Student: A phenylalanine stands on a strand of this target, a lone large aromatic in a site rich in arginines. The target is a DUF4258 domain-containing protein from Brevibacillus, and the binder is an antibody Fv.

Target: MQLLIMKHVRERMAERCITHDDVVTTIQNGHVVEAKEGRSVYTHGIIRVVATVHNNEMIVVFTVTYVSSYNRKAEALVMKLKITITEAYKILRNQDEETPP

Starting Fv: VH: QVQLVQSGAEVKKPGSSVKVSCKASGDTSNILNISWVRQAPGQGLEWMGGIFPSSGGANYAPKFQDTVTITADKSTNTVYMEMRSLRSEDTAVYYCASQGLELKGDGLTSPWGQGTLVTVSS VL: QSALTQPASVSGSPGQSITISCTGTSSDFGDDYYVSWYQQHPGKAPKLMIFDVSERPSGVSNRFSGSKSGNTASLTISGLQVEDEADYYCSSLNFEIFRWVFGGGTKLTVL

Here is the predicted structure of the unmutated complex.
Amino acid sequence: MQLLIMKHVRERMAERCITHDDVVTTIQNGHVVEAKEGRSVYTHGIIRVVATVHNNEMIVVFTVTYVSSYNRKAEALVMKLKITITEAYKILRNQDEETPP
Amino acid sequence: QVQLVQSGAEVKKPGSSVKVSCKASGDTSNILNISWVRQAPGQGLEWMGGIFPSSGGANYAPKFQDTVTITADKSTNTVYMEMRSLRSEDTAVYYCASQGLELKGDGLTSPWGQGTLVTVSS
Amino acid sequence: QSALTQPASVSGSPGQSITISCTGTSSDFGDDYYVSWYQQHPGKAPKLMIFDVSERPSGVSNRFSGSKSGNTASLTISGLQVEDEADYYCSSLNFEIFRWVFGGGTKLTVL
Repeated sequence: MQLLIMKHVRERMAERCITHDDVVTTIQNGHVVEAKEGRSVYTHGIIRVVATVHNNEMIVVFTVTYVSSYNRKAEALVMKLKITITEAYKILRNQDEETPP
Repeated sequence: QVQLVQSGAEVKKPGSSVKVSCKASGDTSNILNISWVRQAPGQGLEWMGGIFPSSGGANYAPKFQDTVTITADKSTNTVYMEMRSLRSEDTAVYYCASQGLELKGDGLTSPWGQGTLVTVSS
Repeated sequence: QSALTQPASVSGSPGQSITISCTGTSSDFGDDYYVSWYQQHPGKAPKLMIFDVSERPSGVSNRFSGSKSGNTASLTISGLQVEDEADYYCSSLNFEIFRWVFGGGTKLTVL
């Protein structure tokens, strides 16, 4: 089973500091709600992935986002520190790596 | 390359049904979904619904939920749109349109069929 | 679902640049929506000119460019040519809820 992350999604992942490994982990370990329209939503930790299984050969990823609570943390940093949203996500993700569970 | 070829024009009476076909040819393995979009004379484009042929999962705009059925036949690479309880205001050109993977760059393509005129009149 | 708002018409002279706007709500134009532009000549099917806000498909002239700021997307045509005279539609697509919404269309006249 191959994984295809569309160019638009890869660009948004870079802006949001979401890695390829984050997506792989979410698909492999995530809780799935399959929509009636043939799409799957995977949620694991702070990450949500919207994808479809195409021709039983690949998973095509259309959207990768954070859960709402993580987005609110990033937005709060933007307001408090007067930084970009990308800079806020970078701070949050570095904190996550420096304080492992 | 993907080509979408639609069935021919139809003249229908109010209250009847129409079923329009959309056959895909070429590199059809790159097709993610096929939608139906209509355009009444002198009007803009209106999305009706679409289907992911791999799963058969279909979704519809609320306006069309009760009167339109979209199906796919993977063996013939053909998608069908059936519209029931036709009224004169359903006179339009009906297009099928695809969202597909661009071979080279993970982008999207959007091939469209040539359109099918459905005229509803007594 | 709300329609996307476009001006009814725009015009320009050959060689000039023109811009067509497309405005939606945040529910139509979130960061995860796929924004596209289509060109339609009379009697013909629409043709994809811009996908994913600013990307050009193979075979589309680099005179066509797209951008988005907030809830407004823009299509810019530089070096305007007579054959650019057509109707132009913006659209947005969200795969999570799978909804495709079109703007009302803009008629471009090349004078």

Tutor: That phenylalanine is F62. Binder residues take HC or LC, for heavy or light chain, numbered sequentially along each; unprefixed residues are the target's. Every structure and binding effect here is a model's prediction, not an experimental finding. Each candidate is compared with the incumbent, the best design so far.

Student: Does HC L103K with LC E55N/F95L reduce affinity for the target?

Tutor: Yes, predicted affinity falls sharply. In the starting design, LC E55 forms a salt bridge with K7, LC F95 rests on F62 while its backbone hydrogen-bonds to R39, and HC L103 has no lasting contact. The candidate cannot be placed reliably, so its contacts are unknown and no single edit takes the blame.

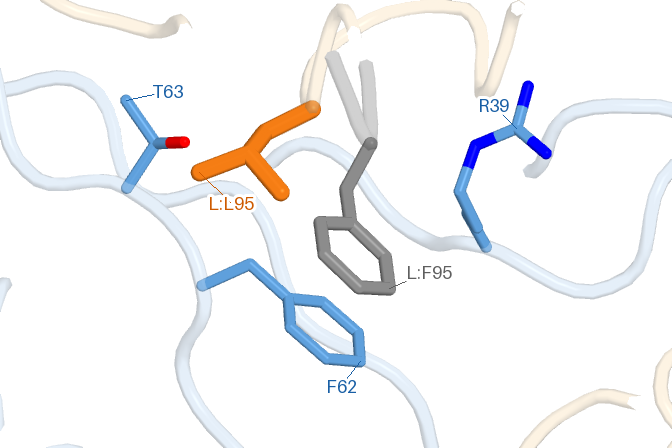
LC F95L is overlaid on the starting pose near R39, F62 and T63, with the old side chain gray, the new one orange and target residues blue. Dashes in these pictures mark polar contacts in a single prediction; some don't hold up in repeat predictions, and the text doesn't count them.

Student: Might HC N59W be expected to bind more poorly?

Tutor: Yes, poorer binding is expected. HC N59, in CDR-H2, lies against E37 in a target loop. The tryptophan variant has no dependable pose; perhaps the large ring fits badly where a small amide sits.

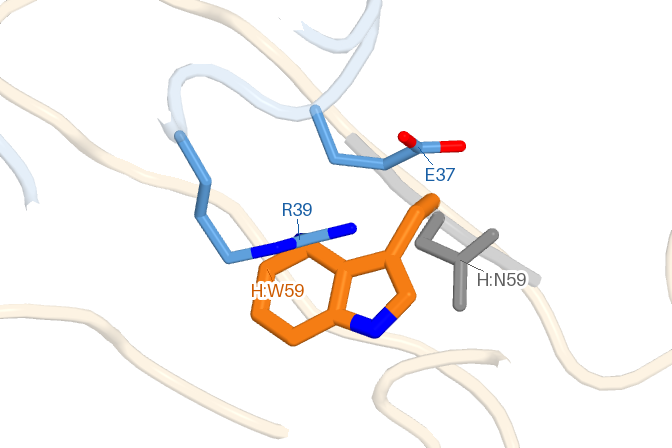
HC N59W is overlaid on the starting pose beside E37 and R39.

Student: Does HC I31T bind less or more avidly than the incumbent?

Tutor: Much less avidly, by prediction, and its placement is uncertain. HC I31 hydrogen-bonds to H54 through its backbone, which threonine could also do, so that contact doesn't explain the loss. The isoleucine may help shape CDR-H1.

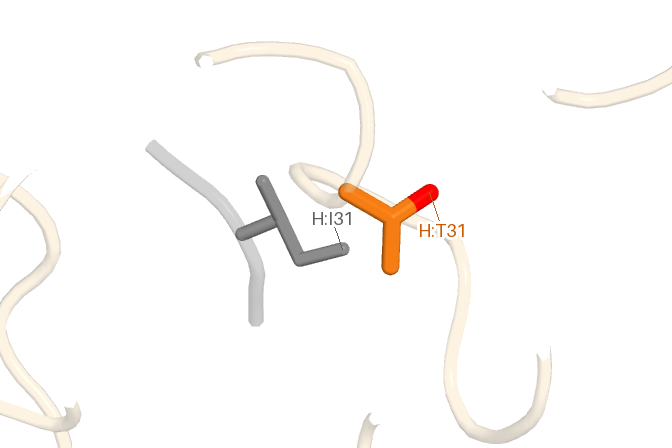
HC I31T is overlaid on the starting pose, with no target residue close enough to draw.

Student: In the model, does HC S29D/G57H with LC I97G tighten or loosen the complex?

Tutor: It loosens the modelled complex, leaving no trustworthy pose. The HC S29 backbone bonds to H54 and N55, HC G57 skims K36 to G38, and LC I97 grazes R39. Removing one glycine and adding another could alter both loops, but the effects cannot be separated.

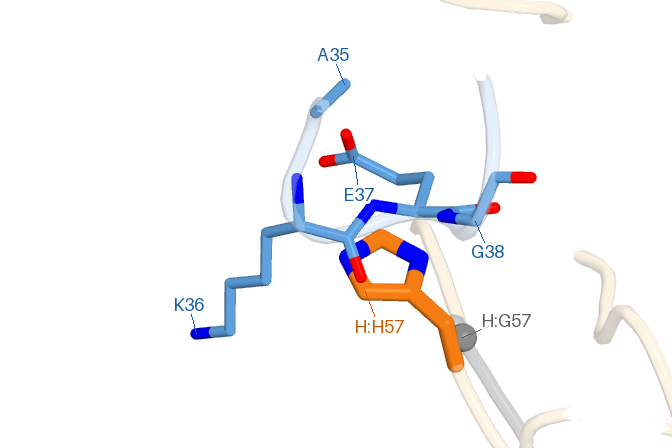
HC G57H is overlaid on the starting pose alongside A35, K36, E37 and G38.

Student: Does LC D32Y reduce affinity?

Tutor: Yes, computed affinity decreases. LC D32, in CDR-L1, pairs with R16 and leans on T63. The variant's pose is unresolved, but tyrosine cannot supply the negative charge, which probably matters beside this arginine.

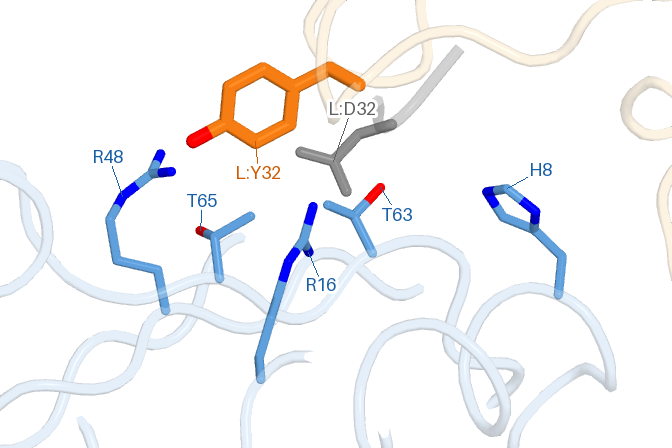
LC D32Y is overlaid on the starting pose among H8, R16, R48, T63 and T65.

Student: Might HC G57N with LC Y34T bind more poorly?

Tutor: Yes, it is expected to, and no clear pose emerges. LC Y34 lies against H8 and hydrogen-bonds to the F62 backbone, a span threonine is probably too short to cover. Asparagine at HC 57 might also crowd the loop around E37.

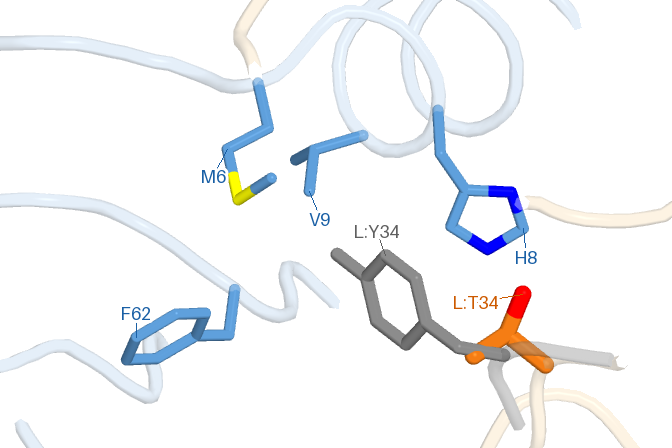
LC Y34T is overlaid on the starting pose near M6, H8, V9 and F62.

Student: Does HC N33A/K104D with LC F95L bind less or more avidly?

Tutor: Far more avidly in the prediction, and it becomes the incumbent. LC L95 keeps the hydrophobic contact with F62 but drops the backbone bond to R39. Neither HC position holds a contact before or after.

Elsewhere, LC D31 settles against R12, though close to the like-charged E15, and LC E96 gains a hydrogen bond to T63. HC L32 leaves H54, LC D32 leaves T63, and LC Y34 loses its bond to the F62 backbone. HC K104D might suit the positively charged site, but the credit belongs to the set.

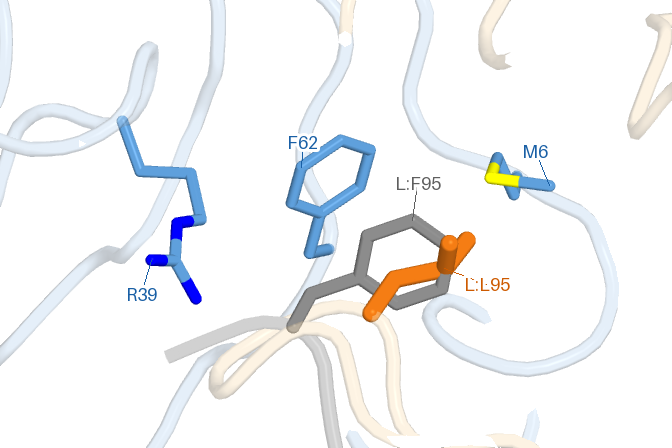
LC F95L is shown with M6, R39 and F62.

Student: Does HC L32R with LC D31N/L95V tighten or loosen the complex?

Tutor: It loosens the modelled complex greatly, and the new contacts cannot be read. HC L32 and LC L95 both press on F62; one becomes charged and the other shorter. LC D31, which touches H8 and R12, also gives up the charge behind its salt bridge to R16. Any of these could contribute.

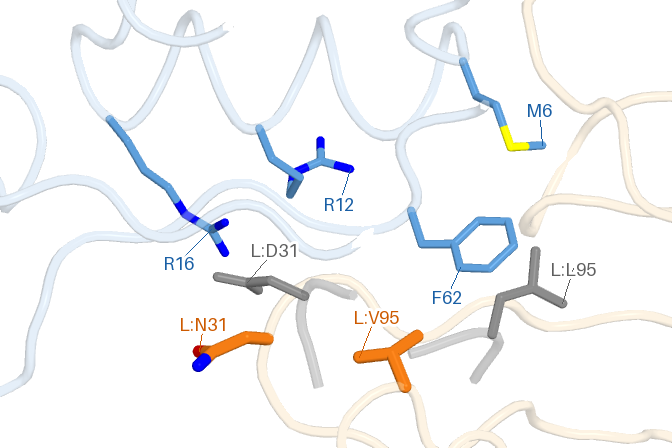
LC L95V and D31N are overlaid on the incumbent's pose near M6, R12, R16 and F62.

Student: Does LC E55N alone reduce affinity?

Tutor: No, predicted affinity holds about steady. The salt bridge from CDR-L2 to K7 gives way to a glancing touch, so that pairing seems to add little. The incumbent stays, with its glutamate.

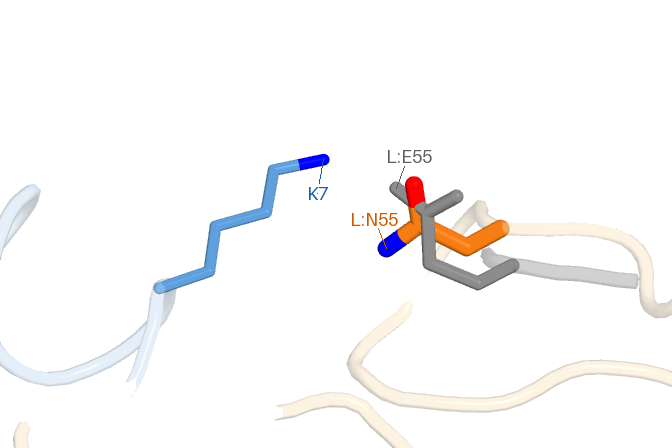
LC E55N is shown beside K7.

Student: Might HC S54R/G57N bind more poorly?

Tutor: Yes, much poorer binding is expected, with no settled pose. HC S54 hydrogen-bonds to H54 and N55, including the N55 backbone, and HC G57 brushes E37 and G38. Larger side chains may not fit this close approach. Every candidate so far that replaces HC G57 scores as a predicted loss, though always alongside other edits.

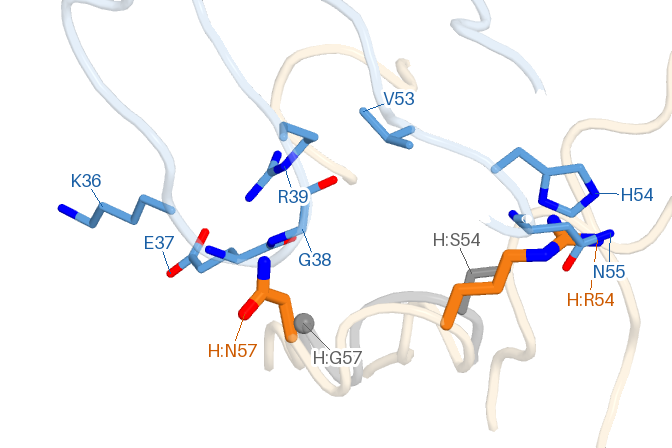
HC S54R/G57N is overlaid on the incumbent's pose near E37, G38, R39, H54 and N55.

Student: Does HC G100A bind less or more avidly?

Tutor: More avidly, the model predicts, so the edit is carried forward. Neither residue makes sustained contact with the target, so contacts offer no explanation. Alanine allows fewer backbone conformations than glycine and may steady CDR-H3.

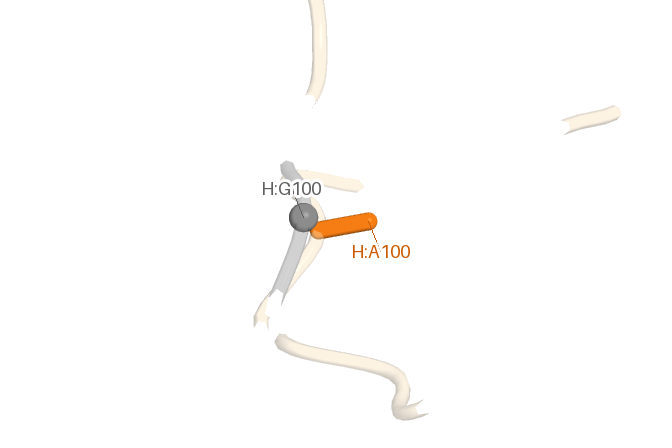
HC G100A is shown with no target residue near enough to draw.

Student: Does HC S29D by itself tighten or loosen the complex?

Tutor: Neither; the modelled complex is essentially unchanged, and the serine stays. Aspartate makes the same bonds to H54 and N55, presumably because they come from the binder's backbone.

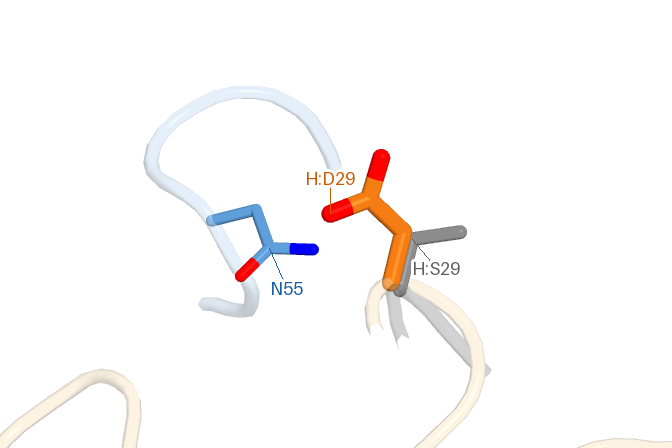
HC S29D is shown next to N55.

Student: Does HC S55T/L101V/D106E reduce affinity?

Tutor: Yes, predicted affinity decreases. HC T55 sits more firmly on G38 than serine does, HC S54 gains contact with H54, and HC E106 preserves the salt bridge to R10. However, HC V101 hardly reaches L4, which leucine packs against. That lost hydrophobic contact is a plausible cause, though it isn't isolated.

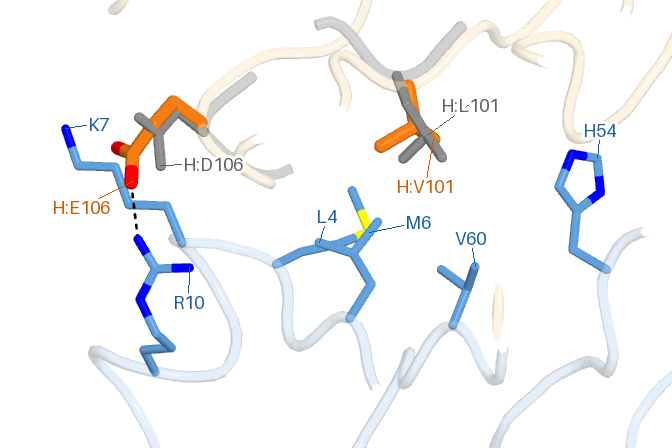
HC D106E and L101V are shown with target residues including L4, M6, K7 and R10.

Student: Might HC L103K with LC Y33S bind more poorly?

Tutor: No; it is predicted to bind better and becomes the incumbent. HC 103 has no regular contact either way, and LC 33 only grazes H8 as tyrosine or serine, so the contacts don't account for the gain.

Notice that each edit of the first candidate has now appeared in a design predicted to be as good as its parent or better. An edit's effect seems to depend on its company.

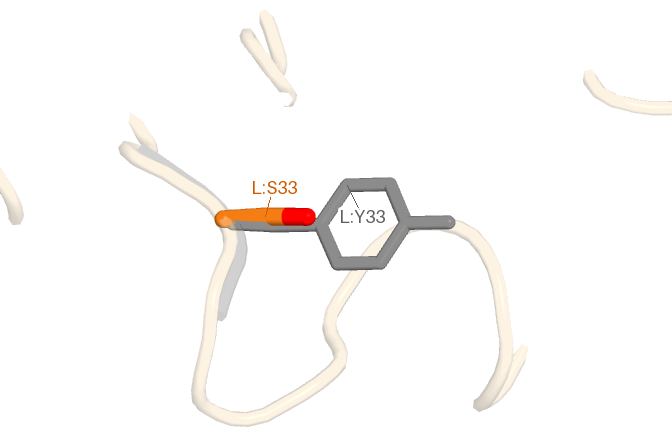
LC Y33S is shown with no target residue within drawing range.

Student: Does HC S54A/G107N with LC I97A bind less or more avidly?

Tutor: Less avidly, by prediction. HC A54 rests on H54 but lacks the hydroxyl that bonds to the N55 backbone. LC I97 has a backbone bond to R39 in the incumbent, which fades to a light touch with alanine. HC 107 shifts from brushing M6 to brushing K7. The lost hydrogen bonds are the likely cost, though their shares are unknown.

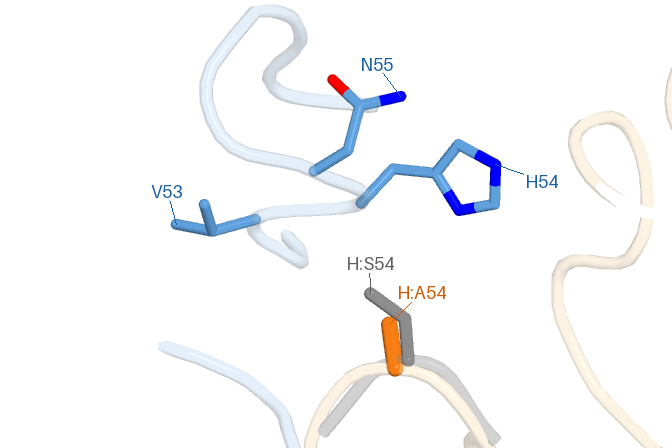
HC S54A is shown with V53, H54 and N55.

Student: Does HC F52D tighten or loosen the complex?

Tutor: It loosens the modelled complex. The HC F52 ring lies across G38, R39 and F62. Aspartate trades that for a salt bridge to R39 and a hydrogen bond to T52. Meanwhile HC L32 regains H54, and a backbone bond to R39 passes from LC E96 to LC L95. Broad aromatic packing appears to be worth more here than the new polar contacts, which must compete with water.

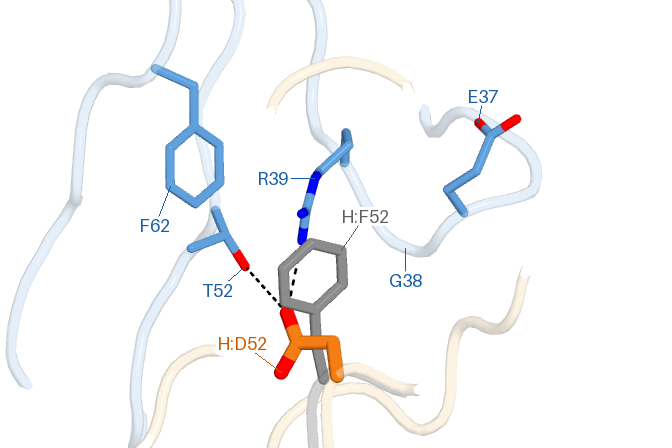
HC F52D is shown among E37, G38, R39, T52 and F62.

Student: Which design is best overall?

Tutor: The one carrying HC N33A/G100A/L103K/K104D and LC Y33S/F95L. It is predicted to bind far better than the start, with a confidently modelled interface.

Final Fv: VH: QVQLVQSGAEVKKPGSSVKVSCKASGDTSNILAISWVRQAPGQGLEWMGGIFPSSGGANYAPKFQDTVTITADKSTNTVYMEMRSLRSEDTAVYYCASQALEKDGDGLTSPWGQGTLVTVSS VL: QSALTQPASVSGSPGQSITISCTGTSSDFGDDSYVSWYQQHPGKAPKLMIFDVSERPSGVSNRFSGSKSGNTASLTISGLQVEDEADYYCSSLNLEIFRWVFGGGTKLTVL

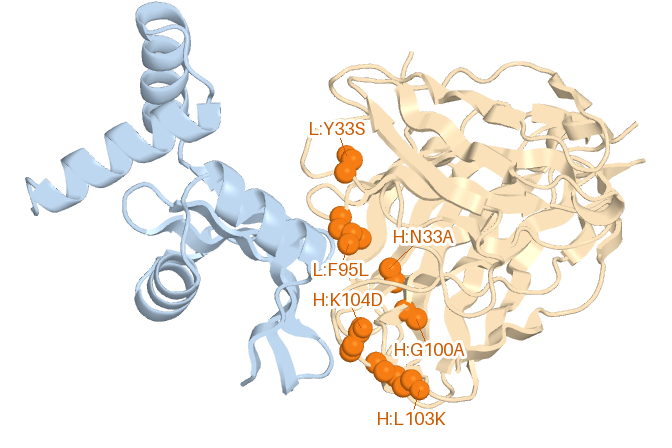
The whole final complex is shown with the target pale blue, the binder pale orange and side chains that differ from the start as orange spheres.

Student: What does this target want from a binder?

Tutor: The predictions favor hydrophobic cover for F62, from an aromatic at HC 52 and leucines at HC 32 and LC 95. HC L101 and L108 extend that packing to L4 and M6, and LC Y34 lies on H8.

Around this, they favor acids facing the arginines: LC D32 at R16, LC E96 at R48 and HC D106 at R10. Only the first is probed by removing its charge alone, and the LC E55 bridge to K7 looks dispensable. CDR-H2 seems to suit small residues, with a hydroxyl at HC 54 for N55 and glycine at HC 57.

The predictions argue against tryptophan at HC 59, threonine at HC 31, tyrosine at LC 32 and swapping the HC F52 ring for an acid. Most retained edits make little direct contact, so the modelled gains seem to come from keeping these anchors while adjusting the loops that hold them.